# Fitting an antibody to a charged face of a DUF35 protein

Lysine and arginine make awkward binding partners. Their charged tips invite salt bridges, but water competes for them, and their long stems offer only narrow surfaces to pack against. This site on a DUF35 domain-containing protein from Nitrosocosmicus sets several of them around a short helix and neighbouring strands, so an antibody must negotiate charge and shape together.

Target sequence: MSLFDLILQNASYGKLVTSFCVNCNKYMWPPNYICNCCNSKTSLRKIKRVGILLEKTQSNILGREGTFGIGEFGGIRLIGTIKEDVRIGEVIRIHEIGIKNGRLDIKFTILSS

Starting antibody Fv: VH: EVQLVESGGGLIQPGGSLRLSCVVSGFTISNFVMSWIRQAPGKGLEWVSVINLLGNTHYADSVKGRFTISRDSSQNTLYLQMNSLRAEDTAVYYCARQGYDDEAWGQGTLVTVSS VL: DIQMTQSPSPLSASVGDRVTITCQASQDIGDDLNWYQQKPGKAPKLLIHDATSLEAGVPSRFSGSGSGTDFTFTISSLQPEDIATYYCQQAYDPRRTFGGGTKVEIK

All structures and rankings here are computed predictions, untested by experiment. H: and L: mark heavy- and light-chain residues, unprefixed residues belong to the target, and numbering runs sequentially along each chain. Each candidate is built on, and compared with, the best design so far: the incumbent.

## 1. L:D50N and L:E55L

L:Asp50 and L:Glu55 form salt bridges with Lys46 and Arg49, respectively. With both neutralized, the candidate ranks level, and the starting design stays.

L:Asn50 hydrogen-bonds to Lys46, while L:Leu55 has no lasting contact. L:Asp31 picks up a salt bridge to Lys46, which may compensate.

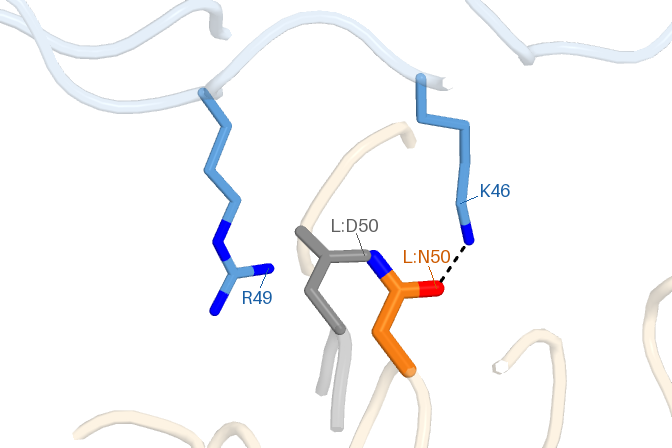
L:D50N near Lys46 and Arg49, with the old side chain gray, the new one orange and target residues blue. Each close-up shows one of several predicted models, with close polar atoms joined by dashes; the discussion ignores those that don't recur across predictions.

## 2. H:Y100W and L:D31M

H:Tyr100, in CDR-H3, packs against Lys15, Leu16, Lys46, Arg49, Ile94 and Ile97; L:Asp31 grazes Arg45. The ranking holds steady.

H:Trp100 keeps much of that packing and hydrogen-bonds to the Gly14 backbone, so one aromatic seems to stand in for another. L:Met31 makes no stable contact.

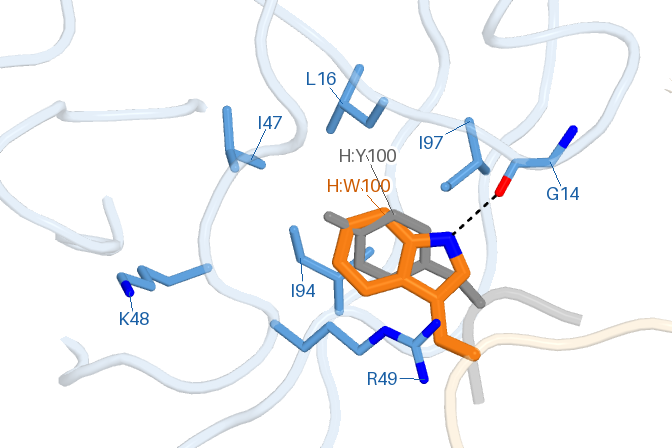
H:Y100W among Gly14, Leu16, Arg49, Ile94 and Ile97.

## 3. H:N52H and H:L54H

In CDR-H2, H:Asn52 hydrogen-bonds to Ser12 and packs against it and Tyr13, while H:Leu54 rests on Ser12. This candidate ranks far lower.

No reliable binding pose emerges. Two rigid rings may be hard to accommodate against the target's helix.

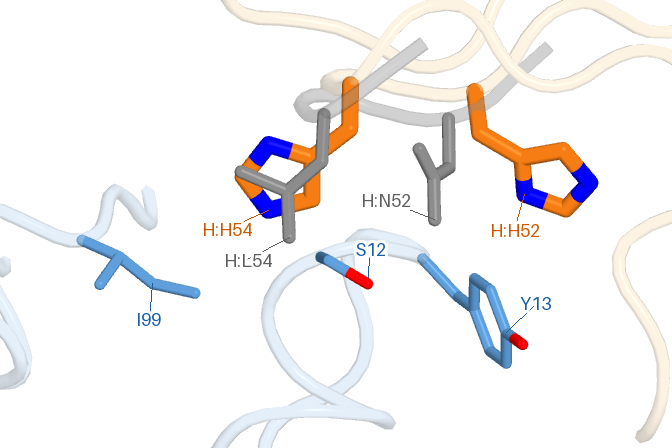
H:N52H and H:L54H beside Ser12, Tyr13 and Ile99.

## 4. H:N52D and L:D31T

H:Asn52, the partner of Ser12, becomes an acid, and L:Asp31, at the edge of Arg45, becomes neutral. The result is a tie.

Nearly identical to asparagine in shape, H:Asp52 preserves the hydrogen bond and packing, although H:His58 loses hold of Tyr13. L:Thr31 finds no regular partner.

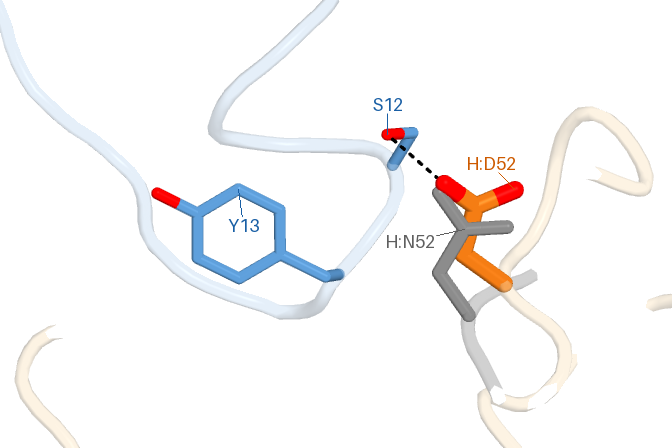
H:N52D with Ser12 and Tyr13.

## 5. H:L54H and L:P94A

H:Leu54 lies against Ser12, and L:Pro94 against Tyr13. Replacing both leaves the rank essentially unchanged.

Both new residues keep those contacts. H:His54 is thus tolerable here, pointing to H:His52 or the pairing as the trouble in candidate 3.

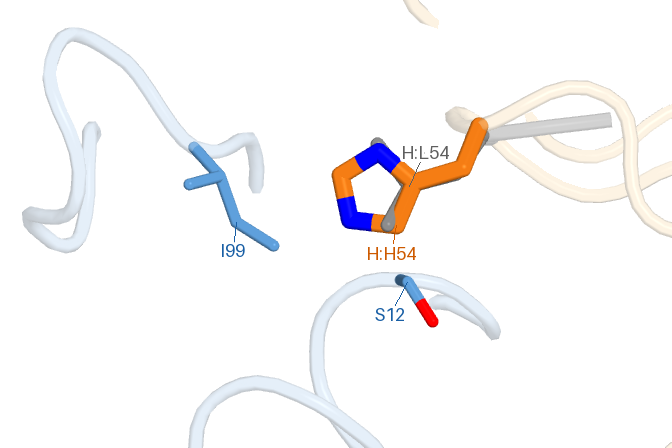
H:L54H near Ser12 and Ile99.

## 6. H:L53R and L:P94D

H:Leu53 shares a backbone hydrogen bond with Ser12 and packs against Ser12 and Gly98; L:Pro94 touches Tyr13. The pair of changes ranks far lower.

The complex cannot be modelled with confidence. Both changes put charge where nonpolar side chains packed, and either could be costly.

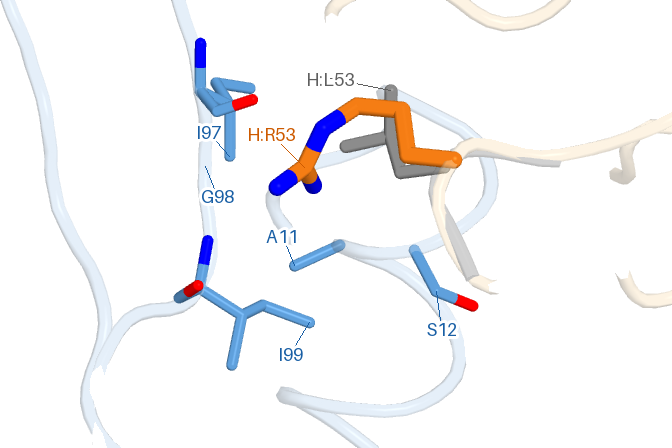
H:L53R laid onto the earlier design's pose, near Ser12, Ile97 and Gly98.

## 7. H:H58Y and H:Y100D

H:His58 hydrogen-bonds to and packs on Tyr13, and H:Tyr100 spans the patch around Leu16 and Ile94. The candidate ranks alongside the incumbent.

H:Tyr58 only brushes Tyr13. H:Asp100 gives up most of the packing but forms salt bridges with Lys46 and Arg49, plausibly an even trade.

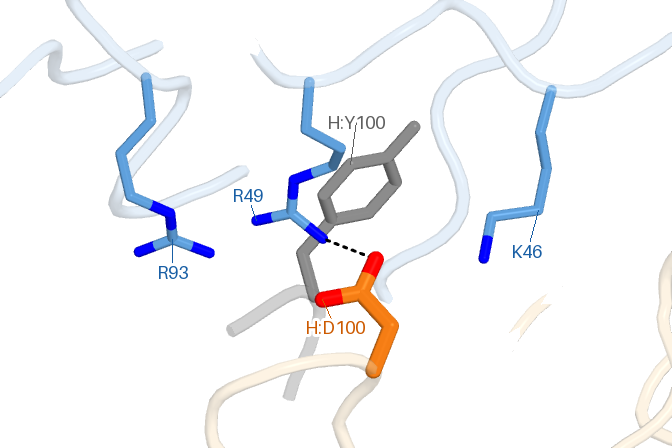
H:Y100D with Lys46, Arg49 and Arg93, the old binder laid onto the new pose.

## 8. H:L53K and L:D93T

H:Leu53 sits against Ser12 and Gly98, whereas L:Asp93 has no steady contact. This one ranks lower.

H:Lys53 retains the backbone bond to Ser12 and reaches the Ile97 backbone, but loses leucine's packing. L:Thr93 just grazes Lys15. Together with candidate 6, this suggests that position 53 dislikes long, positive side chains.

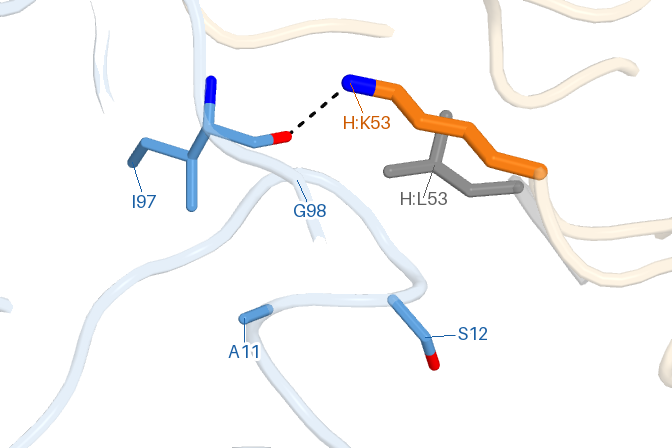
H:L53K near Ala11, Ser12, Ile97 and Gly98.

## 9. H:Y100K and L:D31F

These changes replace H:Tyr100, flanked by Lys15, Lys46 and Arg49, and L:Asp31, which skims Arg45. The candidate falls far lower in rank.

No dependable pose is found. Repulsion of H:Lys100 by its positive neighbours is a likely cause, though L:Phe31 may contribute.

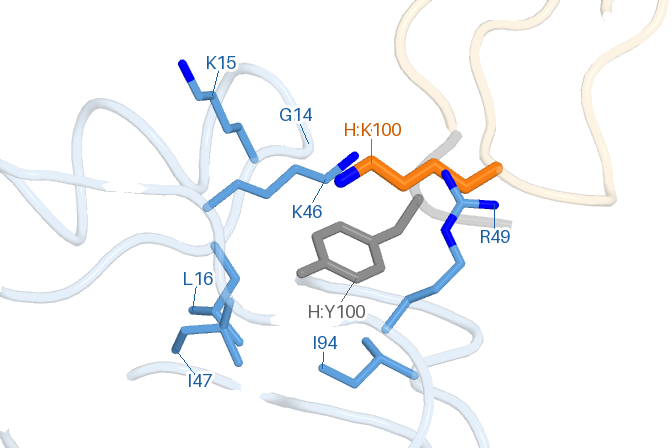
H:Y100K laid onto the earlier design's pose, among Lys15, Leu16, Lys46 and Arg49.

## 10. L:G30I and L:A91G

L:Gly30 has no consistent contact, and L:Ala91 lightly touches Lys15. The candidate ranks higher and becomes the incumbent.

L:Ile30 brushes Leu44 and Arg45, the L:Gly91 backbone hydrogen-bonds to Lys15, and H:Asp102 gains a bond to His95. Added nonpolar contact and a more flexible CDR-L3 could each help.

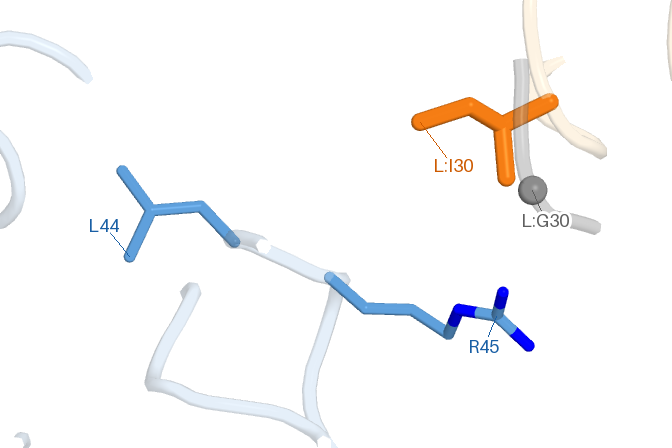
L:G30I beside Leu44 and Arg45.

## 11. H:N52D and H:L54H

H:Asn52 now hydrogen-bonds to both Ser12 and Tyr13, and H:Leu54 still packs on Ser12. Each change has appeared in a tied candidate; combined here, they rank far lower.

H:His54 keeps its contact, but H:Asp52 loses the hydrogen bonds and H:His58 releases Tyr13. The loop may absorb one disturbance but not both, though the light chain has also changed since those ties.

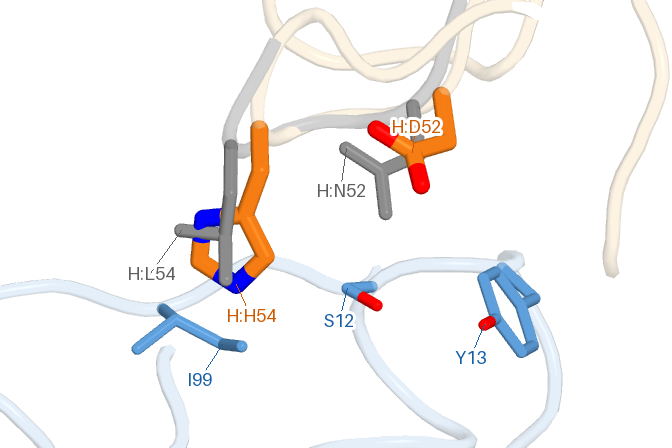
H:N52D and H:L54H against Ser12, Tyr13 and Ile99.

## 12. H:G99A and L:H49R

H:Gly99 makes no regular target contact, and the framework residue L:His49 packs on the target's Arg49. Ranking higher, this candidate takes over as incumbent.

H:Ala99 grazes His95, and H:Tyr100 gains a backbone hydrogen bond with that residue, perhaps because alanine steadies the loop. L:Arg49 packs on Arg49 despite their like charges, so the contacts explain the gain only partly.

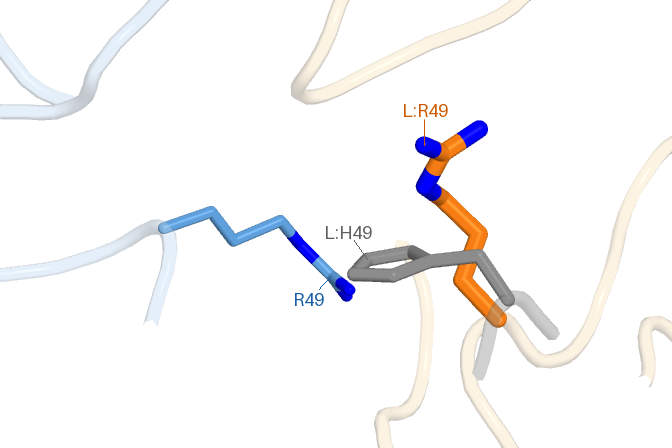
L:H49R next to the target's Arg49.

## 13. H:H58Q and H:Y100S

H:His58 bonds to and packs on Tyr13, while H:Tyr100 contacts Lys15, Leu16, Arg49, Ile94 and Ile97. The changes rank higher, and both carry forward.

H:Gln58 keeps the hydrogen bond, but H:Ser100 has no persistent target contact, and L:Gly91 loses its bond to Lys15. The contacts do not explain this result. Evidently the large aromatic is dispensable in this design.

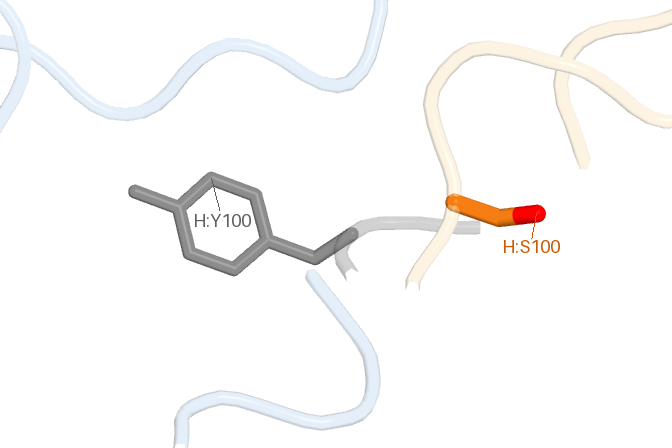
H:Y100S, with the old binder laid onto the new pose and no target residue close enough to draw.

## 14. H:F32R and H:N52Q

H:Phe32 packs against Glu96, and H:Asn52 holds Ser12 and Tyr13. The new pair ranks far lower.

There is no trustworthy pose to inspect. Glutamine may be too long for position 52, as histidine may be too bulky, but losing the H:Phe32 ring could also matter.

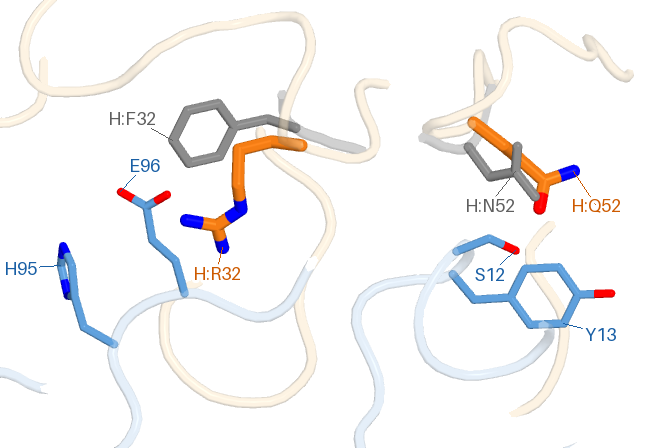
H:N52Q and H:F32R near Ser12, Tyr13, His95 and Glu96.

## 15. L:Y92E and L:P94V

The L:Tyr92 backbone hydrogen-bonds to Lys15, and L:Pro94 leans on Tyr13. This candidate comes in lower.

L:Glu92 adds a salt bridge to Lys15 and L:Val94 still packs, but H:Gln58 loses its bond to Tyr13 and L:Arg49 its packing. Those losses may outweigh the new charge pair.

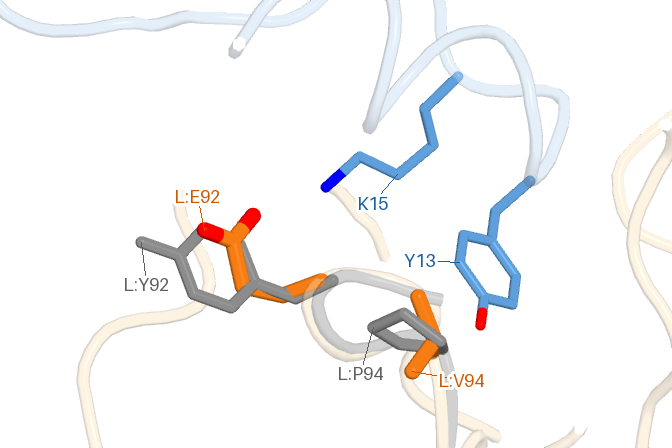
L:Y92E and L:P94V with Tyr13 and Lys15.

## 16. H:T57I and L:I30V

H:Thr57 has no stable contact, while L:Ile30 now packs on Arg45. The ranking is lower.

H:Ile57 likewise makes none, L:Val30 still meets Arg45, and H:Leu54 gains contact with Ile99. Nothing here clearly accounts for the drop, though valine offers less packing surface.

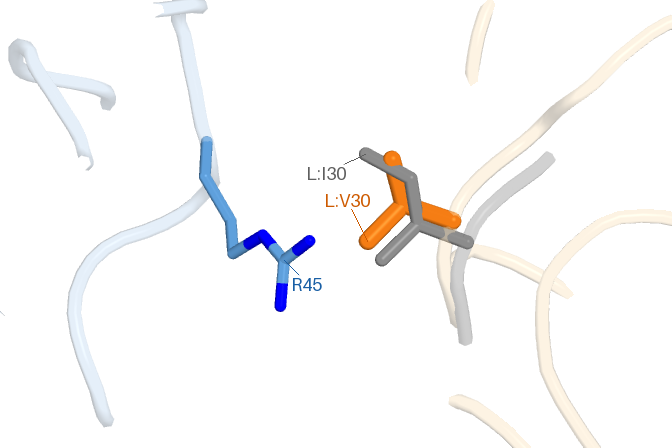
L:I30V against Arg45.

## 17. H:V50Q and L:P94L

H:Val50 and L:Pro94 both pack against Tyr13. With both enlarged, the candidate ranks far lower.

L:Leu94 maintains contact, but H:Gln50 scarcely reaches the ring. Despite new polar contacts elsewhere, H:Asp101 loses its salt bridge to Arg93. Crowding around Tyr13 may shift the whole interface.

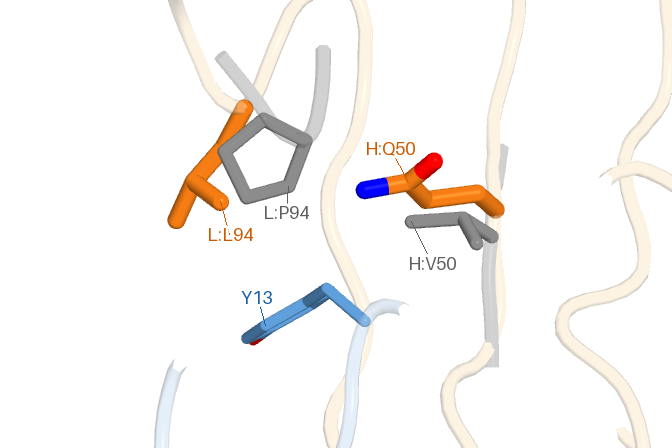
L:P94L and H:V50Q around Tyr13.

## What this target asks of a binder

Candidate 13 is the overall best, ranking far higher than the start with a confidently predicted interface. It carries L:G30I, L:A91G, H:G99A, L:H49R, H:H58Q and H:Y100S, which arrive in pairs and so cannot be credited individually.

Final sequence: VH: EVQLVESGGGLIQPGGSLRLSCVVSGFTISNFVMSWIRQAPGKGLEWVSVINLLGNTQYADSVKGRFTISRDSSQNTLYLQMNSLRAEDTAVYYCARQASDDEAWGQGTLVTVSS VL: DIQMTQSPSPLSASVGDRVTITCQASQDIIDDLNWYQQKPGKAPKLLIRDATSLEAGVPSRFSGSGSGTDFTFTISSLQPEDIATYYCQQGYDPRRTFGGGTKVEIK

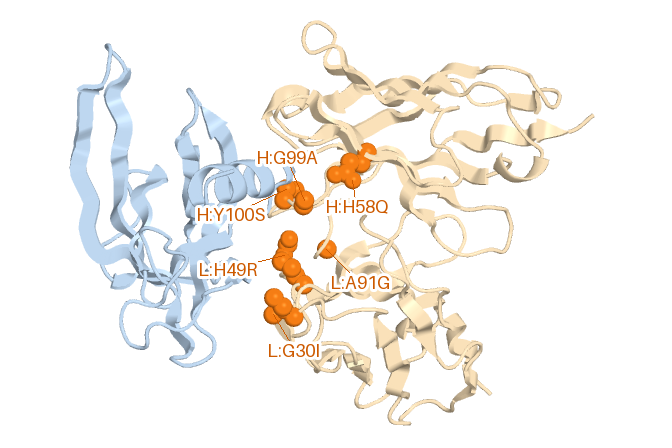
The final complex, with the target pale blue, the binder pale orange and side chains that differ from the start as orange spheres.

The predictions favor a close fit around Ser12 and Tyr13. That means a short hydrogen-bonding side chain at H:52, leucines at H:53 and H:54, a polar partner at H:58, and compact nonpolar residues at H:33, H:50 and L:94. Beyond the helix, H:Phe32 packs on Glu96 and L:Ile30 on Arg45.

They also favor retaining acids opposite the basic residues: H:Asp101 pairs with Arg49 and Arg93, L:Asp32 with Lys15 and Lys46, and L:Asp50 with Lys46. Extra salt bridges guarantee nothing, and H:100 can be aromatic, acidic or small.

The changes to avoid, judging from these paired predictions, are positive charge at H:53 or H:100, larger side chains at H:52, H:50 or L:94, and altering H:52 and H:54 together.